The target was the protein with UniProt accession P78833, or possibly one domain of it. The site in question combined its N-terminal loop with a short helical stretch and neighbouring strands and loops.

Target sequence: MSFPASTHVYIAKIIGKKGEGDKILDLLSKVNEHVLKSEPFTKTYYFARDAKNPDYIFGLELYDSKEVLENSHKTSNPFLAFANYLTSTHAPLAEPLQLLNFKVVDGHLDKDNLGPDAKDYVLYTEYTGDSATLKQQLTVNPKADTSLIIHSLDDPSLYAVVTRYSKSGIEPGPAEISGATSVSQQVIYSGVGFLNRP

Starting antibody Fv: VH: QVQLQQWGAGLLKPSETLSLTCAVYGGSFSDYYWSWIRQPPGKGLEWIGEIYHSGSEDYNPSLKSRVTISVETSKNQFSLKLSSVTAADTAVYYCARERYSYGYLDYWGRGTLVTVSS VL: DIEMTQSPDSLAVSLGERATINCRSSQSVLYSSNNKNWLAWYQQNPGQPPKLLIYWASTRESGVPDRFSGSGSGTDFTLTISSLQAEDVAVYYCQQYYSTPYTFGQGTKVEIK

All structures and binding changes described here were computed predictions, not experimental observations. Numbering runs sequentially along each chain, not by an antibody scheme. Each variant was compared with its parent, the best design so far.

## Variant 1: CDR-H2

Heavy-chain Asp58 to Tyr scored as poorly as the starting design. The model could place neither reliably on the target, so there were no contacts to interpret.

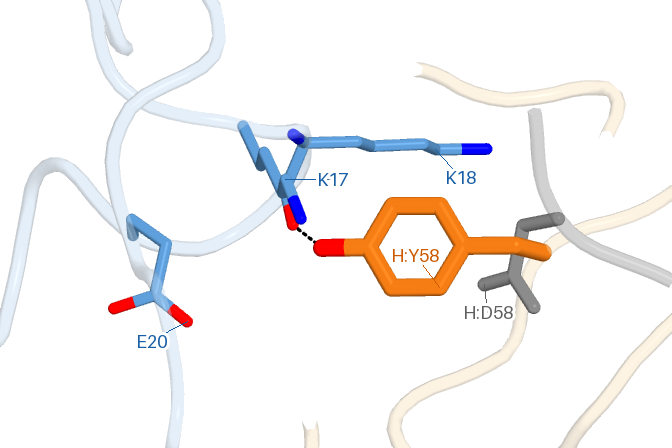
Heavy-chain Asp58 to Tyr with target Lys17, Lys18 and Glu20, showing the old side chain in gray, the new in orange and the target in blue. In every panel, a dashed line is a polar contact in that particular model; the discussion ignores those that don't recur across predictions.

## Variant 2: Heavy-chain 31, 53 and 101

Heavy-chain Asp31 to Ser, His53 to Tyr and Ser101 to Asp left the antibody no more likely to bind, by the model. Its placement remained uncertain.

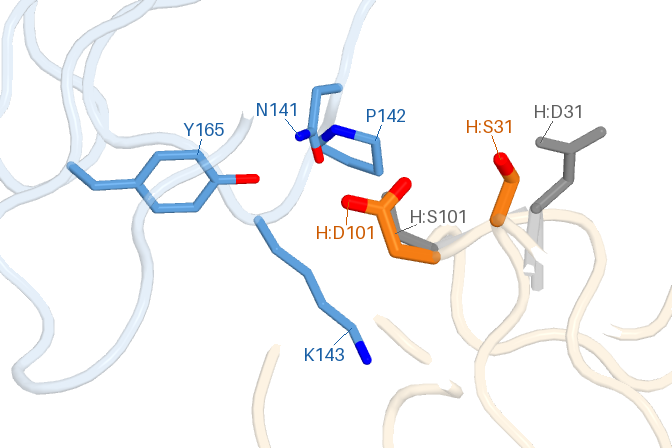
Heavy-chain Ser101 to Asp and Asp31 to Ser with target Asn141, Pro142, Lys143 and Tyr165, the parent overlaid on the new pose.

## Variant 3: Heavy-chain aromatics

Heavy-chain Tyr33 to Phe, Ser56 to Tyr and Tyr102 to Trp scored as low as the parent. No dependable interface emerged.

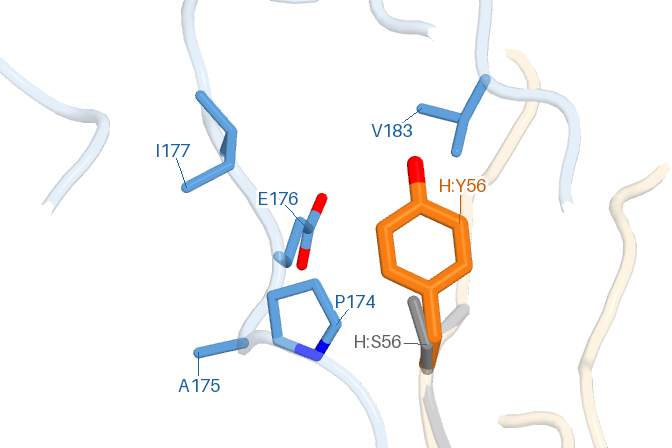
Heavy-chain Ser56 to Tyr with target Pro174, Glu176 and Ile177, the parent overlaid.

## Variant 4: CDR-H3

Alone, heavy-chain Tyr102 to Trp scored level with the parent. The larger ring did not settle where the antibody sat.

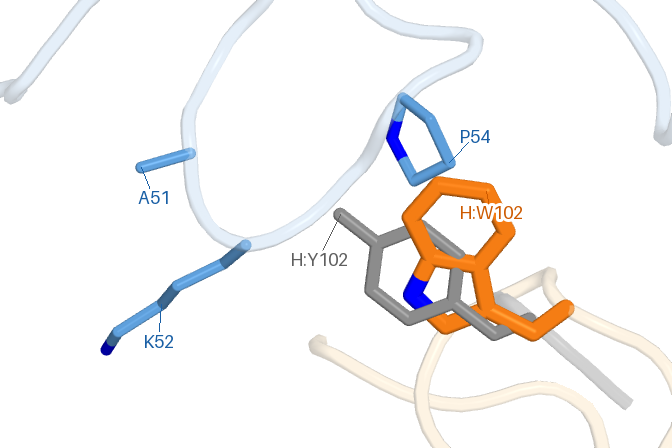
Heavy-chain Tyr102 to Trp with target Ala51, Lys52 and Pro54.

## Variant 5: CDR-H2 and CDR-H3

Pairing heavy-chain Ser56 to Tyr with Tyr102 to Trp left predicted binding equally poor. The pose was still unreliable, and the starting design remained the parent.

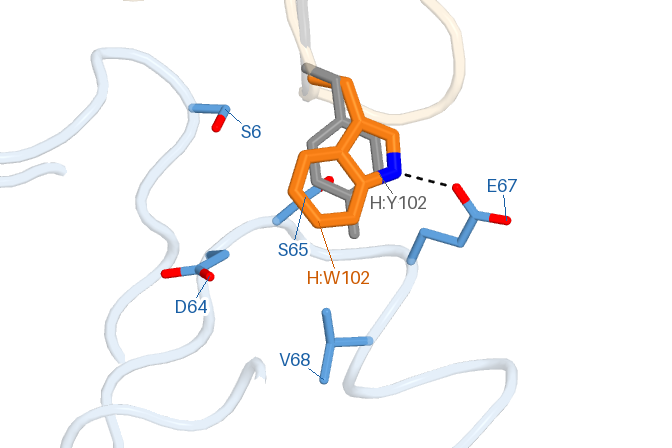
Heavy-chain Tyr102 to Trp with target Ser6, Asp64, Ser65, Glu67 and Val68, the parent overlaid.

## Variant 6: Heavy-chain loops and CDR-L1

Heavy-chain Asp31 to Ser, Ser56 to Tyr and Ser101 to Asp, with light-chain Trp38 to Tyr, scored far above the parent. All four mutations were carried forward.

A defined interface appeared. In CDR-H2, heavy-chain Tyr56 lay against target Lys103, His151 and Leu153, whose side chains offer surface for an aromatic ring. In CDR-H3, heavy-chain Asp101 met target Ser65 and hydrogen-bonded to the Lys66 backbone at the start of a helix, where exposed amides generally suit a carboxylate. In CDR-L1, light-chain Tyr38 rested on target Pro4. Heavy-chain Ser31 made no consistent contact.

Only the light-chain mutation was new, and its smaller ring may have fitted better beside target Pro4. However, the three heavy-chain mutations had never been tested together, so the credit belonged to the combination.

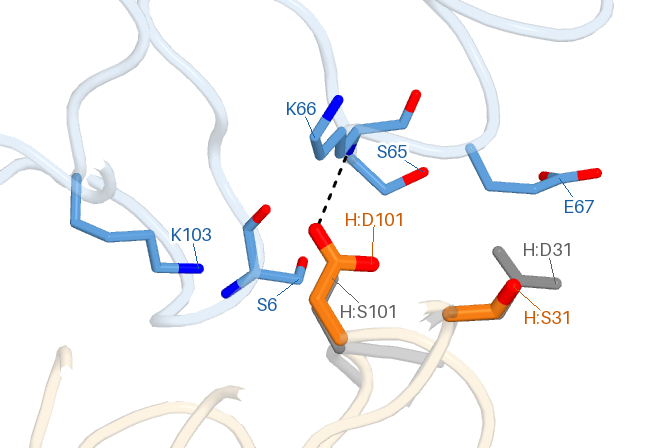
Heavy-chain Ser101 to Asp and Asp31 to Ser with target Ser65, Lys66, Glu67 and Lys103, the parent overlaid.

## Variant 7: CDR-H3, CDR-L1 and CDR-L3

With heavy-chain Asp101 to Thr and light-chain Tyr38 to Ile and Tyr98 to Phe, the antibody was far less likely to bind, by the model, and lost its defined pose.

In the parent, light-chain Tyr98 covered target Phe3 and Pro4 and shared a backbone hydrogen bond with Ala5. Phe could in principle preserve these contacts, whereas the other mutations removed the carboxylate at the helix and a ring against target Pro4. Those losses were plausible causes, but none was isolated.

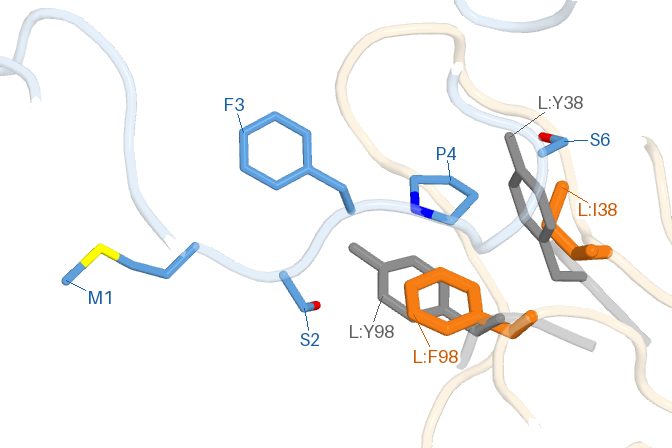
Light-chain Tyr98 to Phe and Tyr38 to Ile with target Ser2, Phe3 and Pro4.

## Variant 8: CDR-H2, CDR-H3 and CDR-L3

Heavy-chain Glu57 to Thr, Asp58 to Asn and Tyr102 to Trp, with light-chain Thr100 to Tyr, scored above the parent and replaced it.

Heavy-chain Tyr102 had contacted only target Ser65. Trp gave up the hydrogen bond there but spread across Ser6, Asp64, Ser65 and Val68 and hydrogen-bonded to Glu67. Light-chain Tyr100 packed against target Ala5, which Thr had only grazed. Elsewhere, heavy-chain Arg99 gained a salt bridge to target Glu67, and heavy-chain Tyr33 and Tyr56 reached target Lys103 and Ser152, respectively. Light-chain Tyr98 lost target Phe3.

Heavy-chain positions 57 and 58 had no stable contacts before or after, so the larger rings probably mattered most. The same Trp had not helped in variants 3 to 5, suggesting that any benefit needed an established interface.

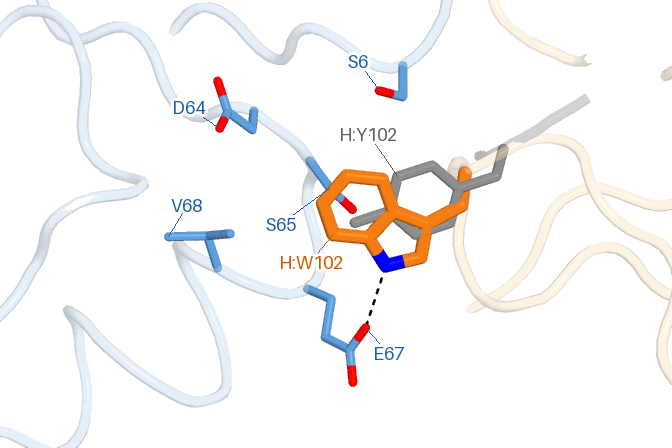
Heavy-chain Tyr102 to Trp with target Ser6, Asp64, Ser65, Glu67 and Val68.

## Variant 9: CDR-H2, framework and CDR-L1

Heavy-chain Asn58 to Asp and Lys64 to Gln, with light-chain Asn35 to Tyr, scored about level with the parent and were not kept.

None of the new side chains engaged the target steadily. Gln removed a positive charge near target Lys135, and light-chain Tyr98 gained a hydrogen bond to target Ser2. Possibly offsetting this, heavy-chain Arg99 and Asp101 lost their salt bridges to target Glu67 and Lys103, and heavy-chain Tyr33 left that lysine.

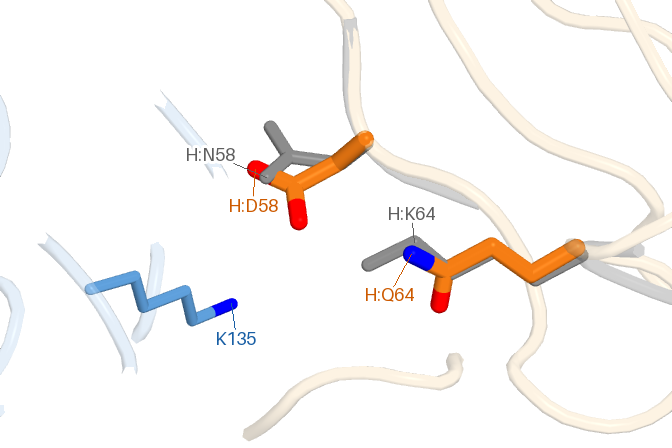
Heavy-chain Lys64 to Gln and Asn58 to Asp with target Lys135.

## Variant 10: CDR-L1

Light-chain Tyr31 to Lys and Ser33 to Trp scored far below the parent, with no trustworthy pose. The Tyr had rested on target Pro4, and the Ser had hydrogen-bonded to target Lys43. Losing the ring, or putting bulk in a small polar position, could each have disrupted the fit.

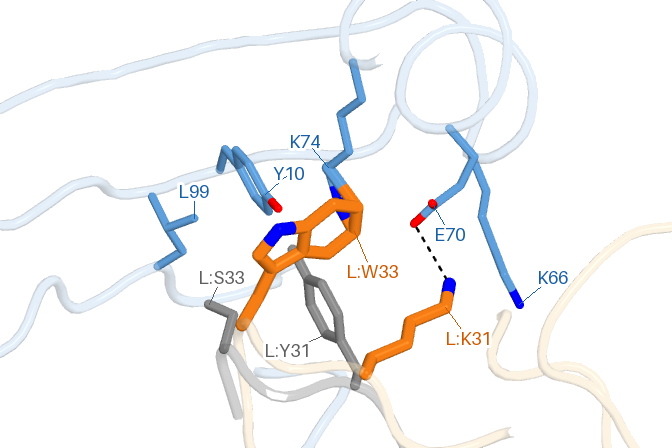
Light-chain Ser33 to Trp and Tyr31 to Lys with target Tyr10, Lys66 and Glu70, the parent overlaid.

## Variant 11: Framework and CDR-L3

Heavy-chain Lys64 to Gln with light-chain Tyr102 to Trp made binding far less likely, by the model, and placement became uncertain. The Lys had sat near target Lys135 and the Tyr against target Ala5. Those contacts did not explain so large a drop.

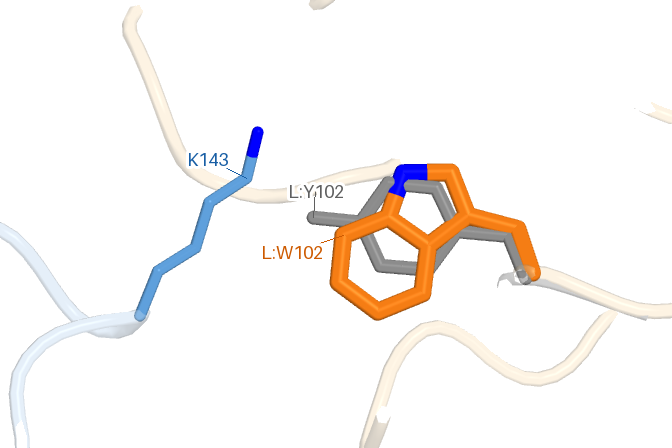
Light-chain Tyr102 to Trp with target Lys143, the parent overlaid.

## Variant 12: CDR-H2, framework and CDR-L3

Heavy-chain Asn58 to Tyr and Lys64 to Gln, with light-chain Ser99 to Thr and Tyr102 to Trp, scored much like the parent, which was retained.

Light-chain Trp102 packed against target Ala5 and light-chain Thr99 brushed it, as their predecessors had. Heavy-chain Tyr58 only grazed target Lys103, while heavy-chain Tyr56 lost that residue and gained a hydrogen bond to target His151. Heavy-chain Ser31 and Tyr100 reached target Glu70. Both mutations of variant 11 were tolerated here, so their effect apparently depended on context.

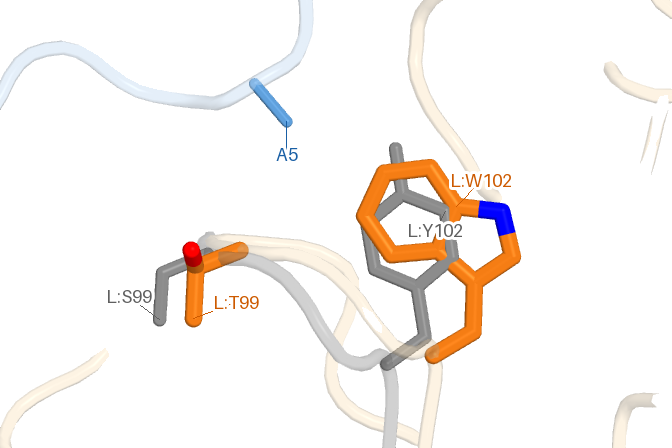
Light-chain Tyr102 to Trp and Ser99 to Thr with target Ala5.

## Variant 13: CDR-H1, CDR-L1 and CDR-L3

Heavy-chain Ser31 to Glu, with light-chain Ser33 to Asp and Tyr102 to Trp, left predicted binding about unchanged, and the parent stayed.

Light-chain Asp33 replaced hydrogen bonds to target Lys43 with a salt bridge, the new Trp kept target Ala5, and heavy-chain Glu31 lost a glancing contact with target Lys66. Heavy-chain Tyr100 and Trp102 gained packing against target Asn71 and Glu67, but heavy-chain Tyr33 and Tyr52 lost target Lys103 and Leu153. Gains and losses may have cancelled.

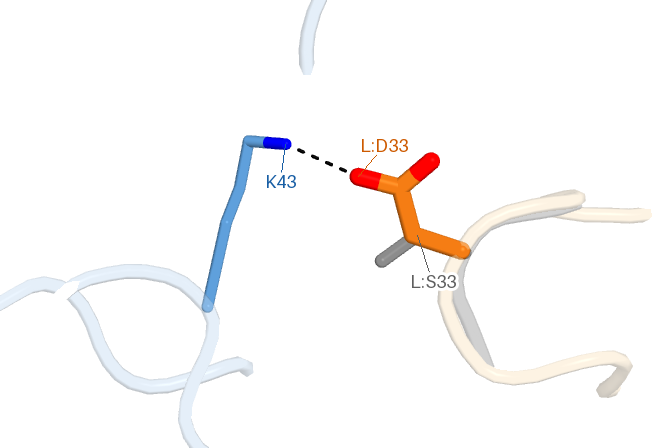
Light-chain Ser33 to Asp with target Lys43.

## Variant 14: CDR-H1, CDR-H2 and CDR-L1

Heavy-chain Ser31 to Glu, Tyr33 to Phe and Asn58 to Asp, with light-chain Ser33 to Asp, scored above the parent and were kept.

Light-chain Asp33 now packed against target Lys43 as well as forming the salt bridge. Heavy-chain Phe33 gave up target Lys103 and merely brushed Leu153, while heavy-chain Glu31 and Asp58 had no lasting contacts. The charge pair plausibly contributed, but it had brought no net gain in variant 13, so it could not be credited alone.

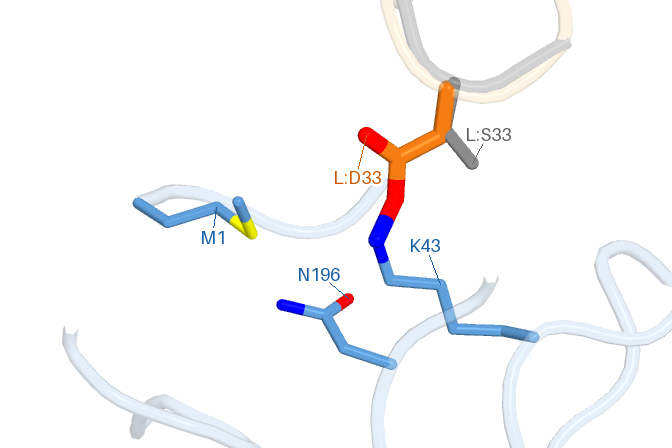
Light-chain Ser33 to Asp with target Met1, Lys43 and Asn196.

## The resulting design

Variant 14 was the best overall, scoring far above the start with a confidently predicted interface. It carried heavy-chain Glu31, Phe33, Tyr56, Thr57, Asp101 and Trp102, and light-chain Asp33, Tyr38 and Tyr100. Heavy-chain position 58 had returned to Asp.

Final sequence: VH: QVQLQQWGAGLLKPSETLSLTCAVYGGSFSEYFWSWIRQPPGKGLEWIGEIYHSGYTDYNPSLKSRVTISVETSKNQFSLKLSSVTAADTAVYYCARERYDWGYLDYWGRGTLVTVSS VL: DIEMTQSPDSLAVSLGERATINCRSSQSVLYSDNNKNYLAWYQQNPGQPPKLLIYWASTRESGVPDRFSGSGSGTDFTLTISSLQAEDVAVYYCQQYYSYPYTFGQGTKVEIK

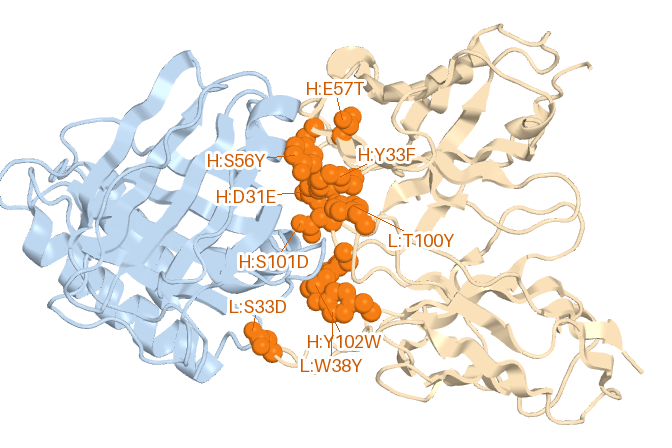
The final complex, with the target pale blue, the antibody pale orange and side chains that differ from the start as orange spheres.

Around the target helix, the predictions favored a carboxylate at heavy-chain 101 for target Lys103 and the Lys66 backbone, and a large aromatic hydrogen-bond donor at heavy-chain 102. Beside them, heavy-chain Arg99 and Tyr100 engaged target Glu67 and Asn71. Heavy-chain Tyr52 and Tyr56 supplied rings against target Leu153, whose backbone hydrogen-bonded to heavy-chain Ser54.

Around target Pro4 and Ala5, they favored tyrosines at light-chain 31, 38, 98, 100 and 102. A small polar or acidic residue at light-chain 33 suited target Lys43, with light-chain Asn34 meeting target Phe41 and Asp64.

They disfavored combinations that removed the heavy-chain 101 carboxylate, stripped rings from target Pro4 or put bulk at light-chain 33. Variants with heavy-chain Gln64 or light-chain Trp102 never scored above their parent. Every gain and loss came from grouped mutations, so these single-position preferences remained inferences.